Student: The target is the C-terminal domain-containing NifU protein of the bacterial NIF system for FeS cluster assembly: MTKSPIQSEVERVLDAMRPVIQEDGGDIELVSVDEAGNVKIRFQGACVSCPSRAMTLQSLIERNLREYVPGFASVTAEEA

The starting binder is an antibody Fv: VH: QVQLQQSGPELVRPGASVKMSCKASGYTFTIDVIHWVKQRPGQALEWIGMIITDTGSATLNQKFRGKATLNVDKSSNTAYMQLSSLTSEDSAVYYCARIYNGKSYWGQGTTLTVSS VL: DIQMTQSPASLSASVGETVTITCRASENVNFFLTWYQQKQGKSPQLLVYNADSLAEGVPSRFSGSGSGTQFSLKINSLQPEDFGGYFCQHSLGEPLTFGGGTKLEVK

Predicted complex (target, then binder):
């Protein structure tokens, strides 16, 4: 199964950010990336139990994706 | 055509406050991040902070807390920065910038001169 | 805060030469490293993002490389329009700090 260029770049960004997220006791999983550039993620660990931390991490992730991943449209978090 | 148009130069006295603007055109402002950057003559760029235009949520460099305040008016597609308690150290060119899809868009800069 | 140390602070070179500018991060920033070019009296312009991706319209004589804490910008076969200022900046998290800059001057 061939990954789209945008899915590969989103995965690369998320993987690079995971150490920062893990320092807070959480983690993140990529759920999906559609053809329009809409990204779904799922928070894990401490991020699930603290909405304000999850919102802060999502904002950081969104900025990096929006600014530096061509074709990015949006990021949303699945509810746990 | 995406453009960021900044307000004109300011000449102010020490201790005053100034509010400068950054008006966006050519794109939808409401799901964006606007960065603010300071540059003194002949010196490096300094990141002041950023504001999420949709929510008005701002993040400041600790160096500028108490100095800079960031705001946005979505209805006019304009971001604002207020600098308070001005000193000669605040004399600089101030830029607003948008980065999107691996491209950057910078305002032309606002020159602030704080003169005693 | 993550500090960015850029070297050299100034560099003299001739048209046609190849130059390399370096940037060191005080902490691991992975590939979240950006290079800007700034000509005197002008606004900065994005040159490289994500360490090695060229921004749209940037000539292929520019290349970025590195990851973690060590990064380089290489300019092959300098052209007259390449003289000016160069800055690195990390984008991993806030604050988004810049390097001290490199002034590239004609010899």
């Amino acid at each position: 199964m061939t990954k789209s260029p945008i899915q590969s770049e989103v995965e690369r960004v998320l993987d690079a950010m995971r150490p920062v997220i893990q320092e807070d006791g959480g983690d993140i999983e990529l759920v999906s990336v559609d053809e329009a550039g809409n990204v779904k993620i799922r928070f894990q660990g401490a991020c699930v139990s603290c909405p304000s931390r999850a919102m802060t991490l999502q904002s950081l992730i969104e900025r990096n994706l929006r600014e530096y991943v061509p074709g990015f449209a949006s990021v949303t978090a699945e509810e746990a | 055509q995406v453009q960021l148009q900044q307000s004109g130069p300011e000449l102010v006295r020490p201790g005053a406050s100034v509010k400068m603007s950054c008006k966006a055109s050519g794109y939808t402002f409401t799901i964006d991040v606007i960065h603010w950057v300071k540059q003194r003559p002949g010196q490096a760029l300094e990141w002041i902070g950023m504001i999420i235009t949709d929510t008005g949520s701002a993040t400041l460099n600790q160096k500028f807390r108490g100095k800079a305040t960031l705001n946005v008016d979505k209805s006019s597609n304009t971001a604002y920065m207020q600098l308070s308690s001005l000193t000669s150290e605040d004399s600089a060119v101030y830029y607003c910038a948008r980065i999107y899809n691996g491209k950057s868009y910078w305002g032309q800069g606002t020159t602030l001169t704080v003169s005693s | 805060d993550i500090q960015m140390t850029q070297s050299p602070a100034s560099l003299s070179a001739s048209v046609g030469e190849t130059v390399t500018i370096t940037c060191r991060a005080s902490e691991n920033v992975n590939f979240f490293l950006t290079w800007y070019q700034q000509k005197q009296g002008k606004s900065p312009q994005l040159l490289v993002y994500n360490a090695d991706s060229l921004a749209e319209g940037v000539p292929s004589r520019f290349s970025g490389s590195g990851s973690g804490t060590q990064f380089s910008l290489k300019i092959n076969s300098l052209q007259p329009e390449d003289f000016g200022g160069y800055f690195c900046q990390h984008s991993l998290g806030e604050p988004l700090t810049f390097g001290g800059g490199t002034k590239l001057e004609v010899k």

Where do they meet?

Tutor: Mainly on two helical stretches of the target, Arg12 to Glu23 and Ser59 to Tyr68, and the loop at Pro70 and Gly71. Numbering is sequential along each chain, and residues without a heavy-chain or light-chain label are the target's. Every structure and verdict here comes from computer prediction, with nothing measured in a lab.

Student: What does heavy-chain H35Y with light-chain L92Y/L96M do?

Tutor: It scores far below the starting design. Originally, heavy-chain His35 hydrogen-bonds to Glu67, while light-chain Leu92 and Leu96 rest on Val20 and Arg63. The mutant has no reliable pose, so its contacts cannot single out a swap.

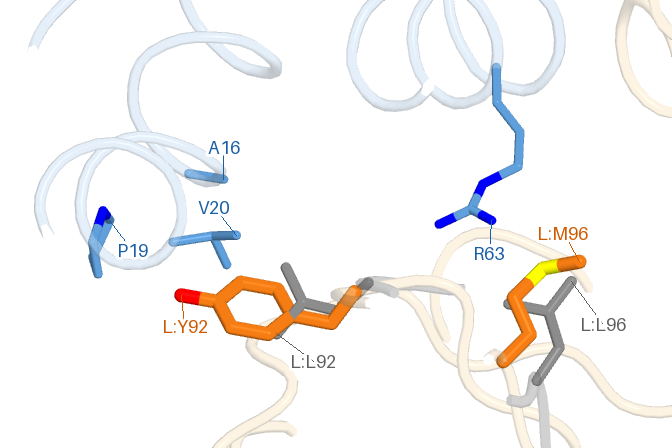
Light-chain L92Y/L96M near Ala16, Pro19, Val20 and Arg63, with old side chains gray, new ones orange and target residues blue. In every panel, a dashed line is a polar contact in that particular model; some don't hold up in repeat predictions, and the text doesn't count them.

Student: And light-chain L92P?

Tutor: It is predicted to be strongly deleterious. Leucine packs against Val20, whereas proline only grazes that area, and heavy-chain Ile99 loses Tyr68. Proline's constrained backbone may also distort CDR-L3.

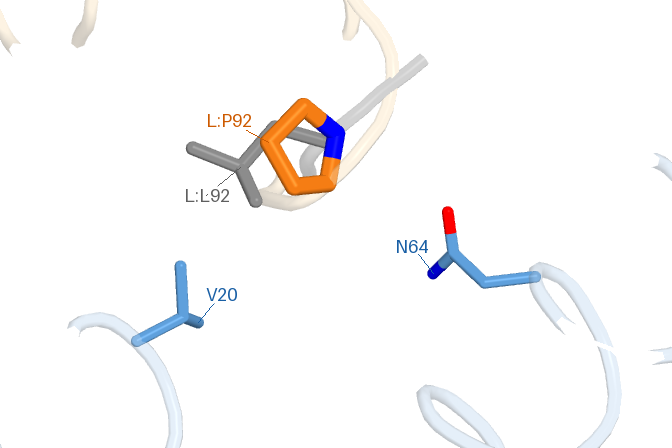
Light-chain L92P with Val20 and Asn64.

Student: What about heavy-chain I31D/N101D with light-chain G93I?

Tutor: That comes out ahead and becomes the current lead. Heavy-chain Asp31 gains a backbone hydrogen bond to Arg66, which isoleucine hardly reached. Heavy-chain Asp101 keeps asparagine's hydrogen bonds to the backbones of Arg66, Glu67 and Gly71, and its packing on Pro70. Light-chain Ile93 makes only glancing contact, but light-chain Leu92 gains a backbone bond to Arg63. No swap can take sole credit.

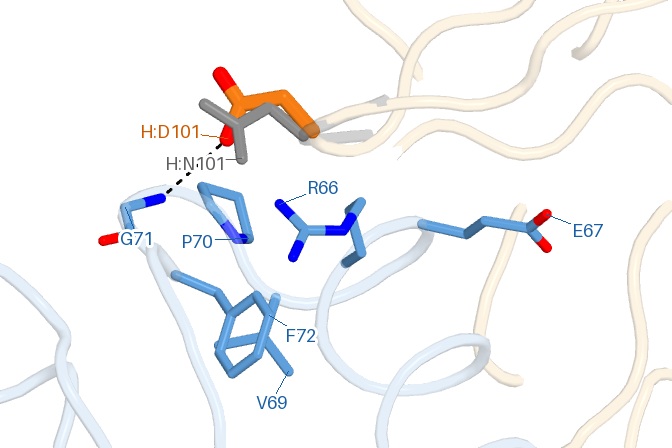
Heavy-chain N101D beside Arg66, Glu67, Pro70 and Gly71.

Student: Does light-chain E94D change anything?

Tutor: It is predicted to be neutral, so the current lead stays. The shorter acid trades a salt bridge with Arg63 for one with Arg53 and touches Leu60. Elsewhere, added packing may offset lost hydrogen bonds.

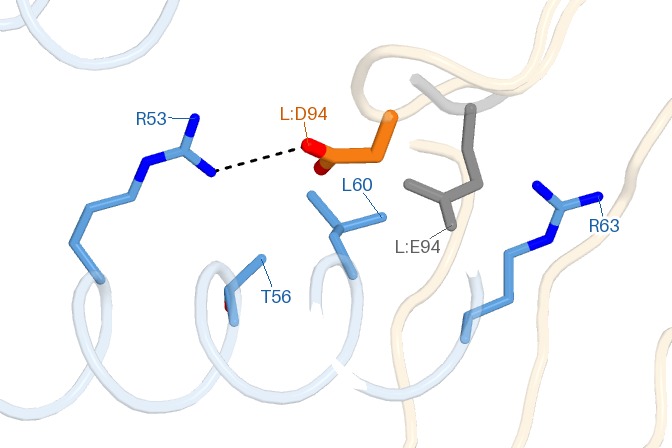
Light-chain E94D among Arg53, Leu60 and Arg63.

Student: Light-chain F32M?

Tutor: It scores level with the current lead. Methionine covers Val13, Ala16, Met17 and Asn64 as phenylalanine does, suggesting that this largely nonpolar patch needs hydrophobic bulk but not necessarily a ring.

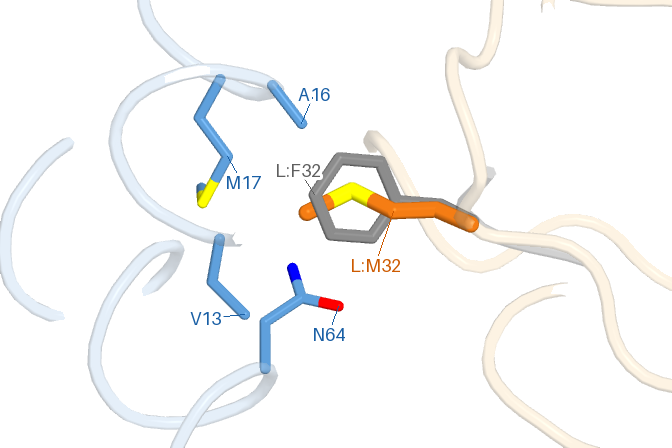
Light-chain F32M against Val13, Ala16, Met17 and Asn64.

Student: How about heavy-chain D101R with light-chain F32K?

Tutor: The pair comes out far behind. Light-chain Lys32 hydrogen-bonds to Asn64 but gives up the nonpolar packing. Heavy-chain Arg101 retains the backbone bonds to Arg66 and Glu67 and reaches Phe72. A charge on the hydrophobic patch is a plausible cause, though neither swap is isolated.

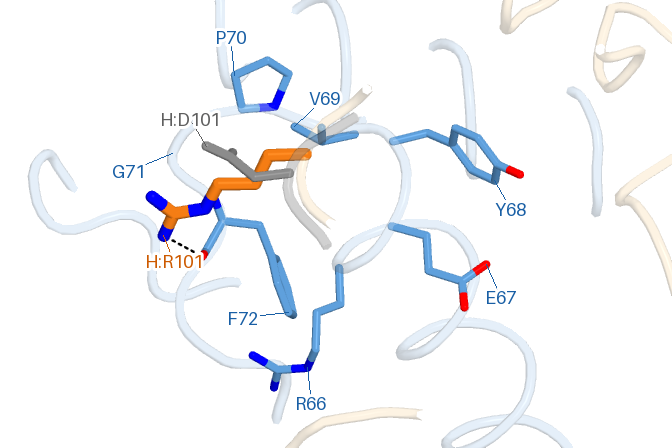
Heavy-chain D101R near Arg66, Glu67, Pro70, Gly71 and Phe72.

Student: Light-chain S91T?

Tutor: It scores above the current lead and replaces it. Threonine keeps serine's backbone bonds to Arg63 and Asn64 and its packing on Tyr68, so the contacts don't explain the gain. Perhaps the extra methyl fills space or steadies the loop.

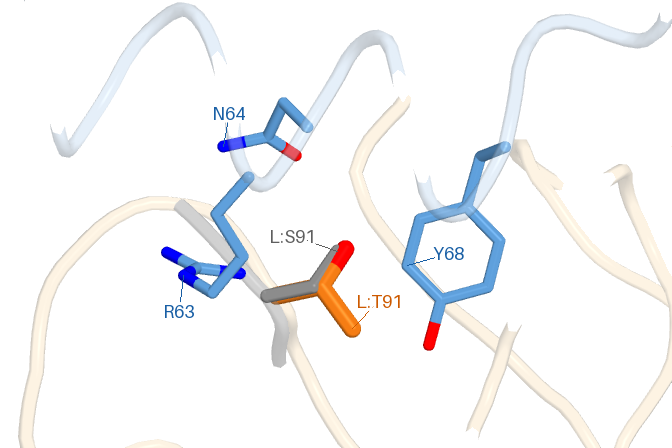
Light-chain S91T with Arg63, Asn64 and Tyr68.

Student: Next, heavy-chain D101I with light-chain N30M/L92Y?

Tutor: This mutant is predicted to be deleterious. Heavy-chain Ile101 stays on Pro70 but loses the hydrogen bonds to Arg66 and Gly71. Light-chain Met30 extends from Ala16 to Pro19, and light-chain Tyr92 adds Met17 packing and a bond to Ala16's backbone. Those additions evidently don't compensate, but the blame can't be divided.

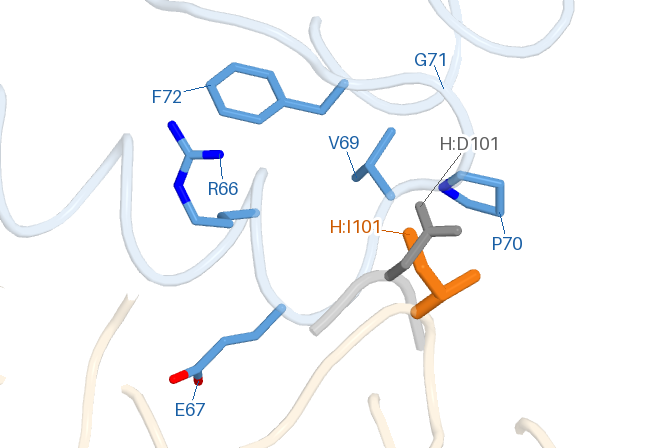
Heavy-chain D101I beside Arg66, Glu67, Pro70 and Gly71.

Student: And heavy-chain I99R with light-chain Y49D?

Tutor: It falls behind in the prediction. Heavy-chain Arg99 forms a salt bridge with Glu67 and a hydrogen bond to Tyr68, but neither new residue packs on Tyr68 as the originals do. That ring may prefer nonpolar neighbours.

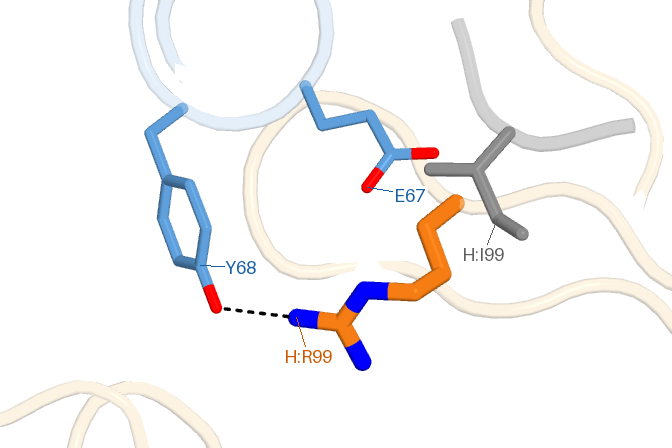
Heavy-chain I99R with Glu67 and Tyr68.

Student: What happens with light-chain F31Y/D52I/L92F?

Tutor: It scores far below the current lead. On the light chain, Tyr31 bonds to the backbone of target Arg12 but leaves target Val13. Light-chain Ile52 loses aspartate's faint contact with Arg12, and light-chain Phe92 adds Met17 to Val20. These modest changes don't readily explain so large a drop, although every mutant replacing light-chain Leu92 so far comes out behind.

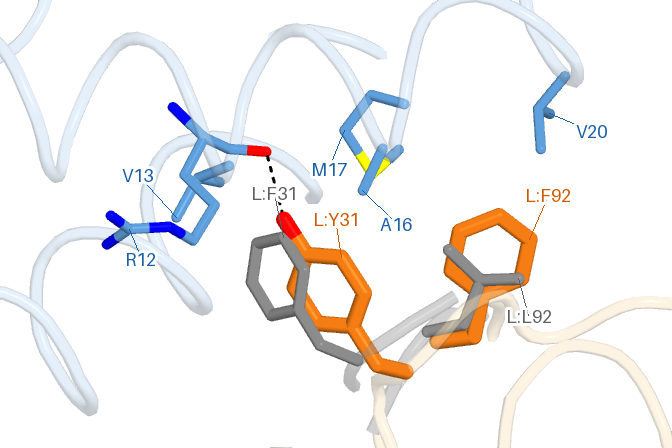
Light-chain F31Y/L92F near Arg12, Val13, Ala16, Met17 and Val20.

Student: Light-chain S53E?

Tutor: The prediction is essentially unchanged. Serine has no lasting target contact, and glutamate lands near the like-charged Glu9 without evident cost.

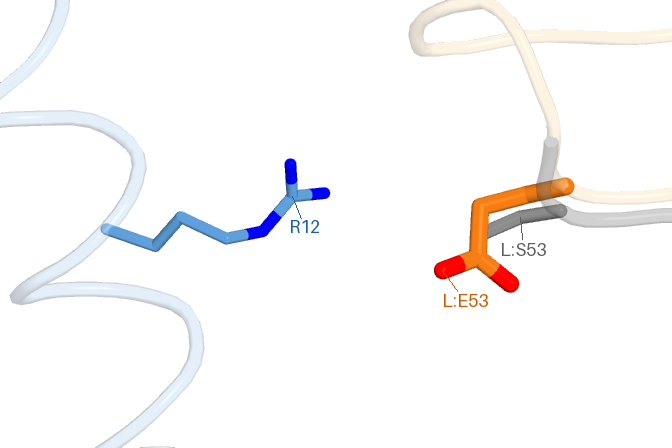
Light-chain S53E near Arg12.

Student: Heavy-chain D101E?

Tutor: It is predicted to be neutral. Glutamate reproduces aspartate's contacts with Arg66, Glu67, Pro70 and Gly71. Much of that bonding is backbone to backbone, which may be why the extra length is tolerated.

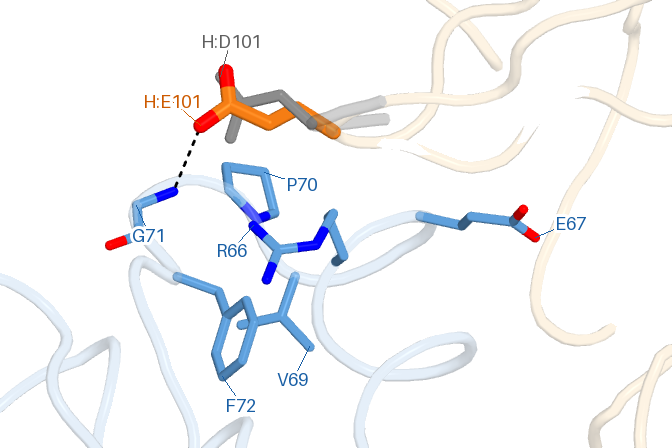
Heavy-chain D101E beside Arg66, Glu67, Pro70 and Gly71.

Student: What about heavy-chain V33Y/S104T?

Tutor: It is predicted to be beneficial and becomes the current lead. Heavy-chain Val33 scarcely reaches Glu67, whereas tyrosine lies against Arg63, Arg66 and Glu67, whose long side chains offer a ring good packing. Heavy-chain Asp101 loses its bonds to Arg66 and Gly71, so those appear dispensable here. Neither residue at heavy-chain 104 holds a target contact, making tyrosine the likelier contributor, though it isn't tested alone.

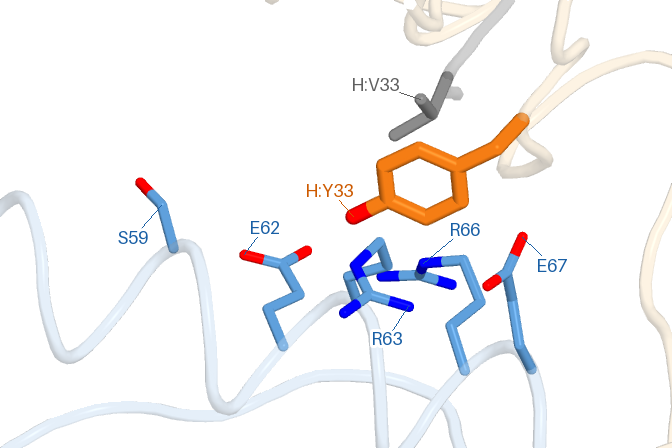
Heavy-chain V33Y against Arg63, Arg66 and Glu67.

Student: Heavy-chain G56D?

Tutor: It scores about the same. Neither glycine nor aspartate makes steady contact with the target from this CDR-H2 position.

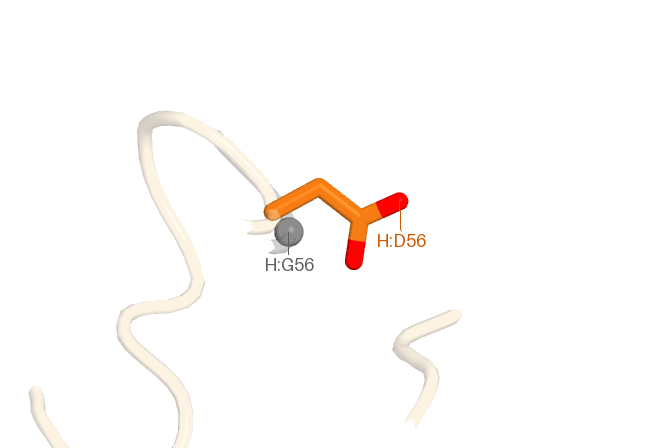
Heavy-chain G56D, with no target residue close enough to draw.

Student: Light-chain N28L?

Tutor: This one comes out even too. Leucine settles on Pro19, which asparagine only brushes, but extra packing at this edge seems to matter little.

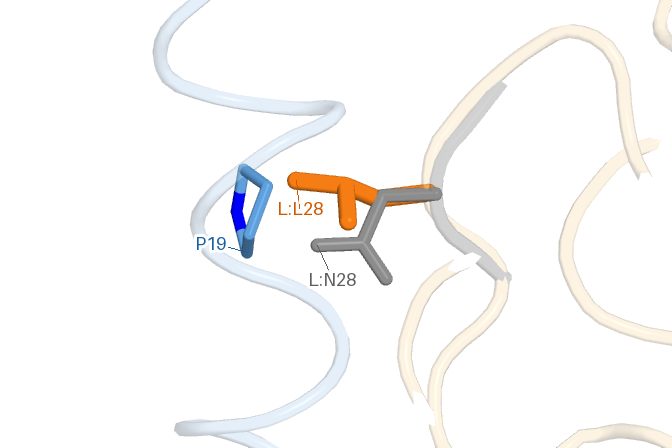
Light-chain N28L beside Pro19.

Student: And light-chain E27K/N30L?

Tutor: It scores below the current lead. Light-chain Lys27 turns a like-charge approach to Glu23 into a salt bridge, and light-chain Leu30 packs on Ala16 as asparagine does. The contacts don't account for the loss, though both mutants with a hydrophobic residue at light-chain 30 fall behind.

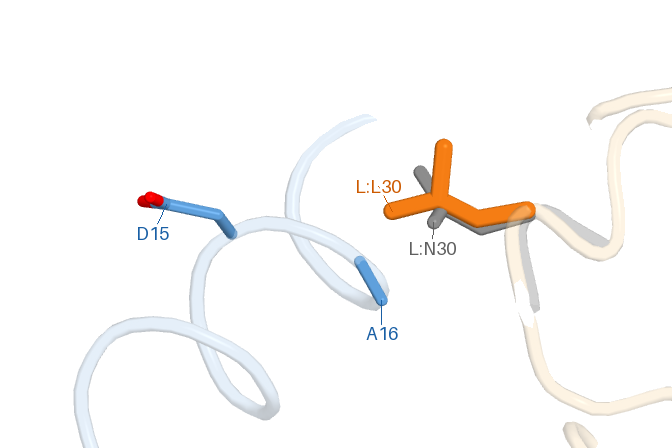
Light-chain N30L near Asp15 and Ala16.

Student: Light-chain E27N?

Tutor: It is predicted to be neutral. Asparagine replaces the like-charge approach with a hydrogen bond to Glu23, suggesting that the original repulsion costs little.

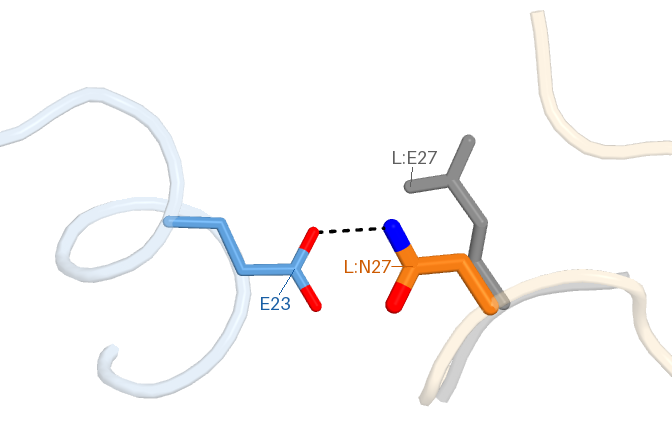
Light-chain E27N with Glu23.

Student: Which design is best overall?

Tutor: The one carrying heavy-chain I31D/V33Y/N101D/S104T and light-chain S91T/G93I. It scores far above the start, with a confidently predicted interface.

Its sequence is: VH: QVQLQQSGPELVRPGASVKMSCKASGYTFTDDYIHWVKQRPGQALEWIGMIITDTGSATLNQKFRGKATLNVDKSSNTAYMQLSSLTSEDSAVYYCARIYDGKTYWGQGTTLTVSS VL: DIQMTQSPASLSASVGETVTITCRASENVNFFLTWYQQKQGKSPQLLVYNADSLAEGVPSRFSGSGSGTQFSLKINSLQPEDFGGYFCQHTLIEPLTFGGGTKLEVK

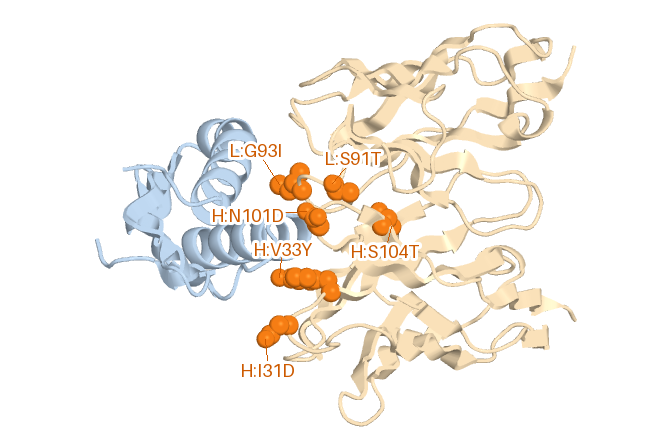
The final complex, with the target pale blue, the binder pale orange and side chains that differ from the start as orange spheres.

Student: So what does this target want from a binder?

Tutor: The predictions favor close packing and backbone hydrogen bonds along Arg63 to Tyr68. That means an aromatic at heavy-chain 33, threonine at light-chain 91, and hydrophobic heavy-chain Ile99 against Tyr68. Heavy-chain His35 and the CDR-H3 backbone hold Glu67, with either acid acceptable at heavy-chain 101. Heavy-chain Met50 and light-chain Leu96 flank Arg63, and an acid at light-chain 94 pairs with a target arginine.

On the other helix, they favor nonpolar cover for Val13, Ala16, Met17 and Val20: light-chain Phe31, phenylalanine or methionine at light-chain 32, and light-chain Leu92.

Avoid proline at light-chain 92. On the weaker evidence of combined swaps, also avoid rings there, hydrophobic residues at light-chain 30, and charges in place of the packing on Tyr68 or the nonpolar patch. New contacts at the rim, even salt bridges, bring no predicted gain in these mutants.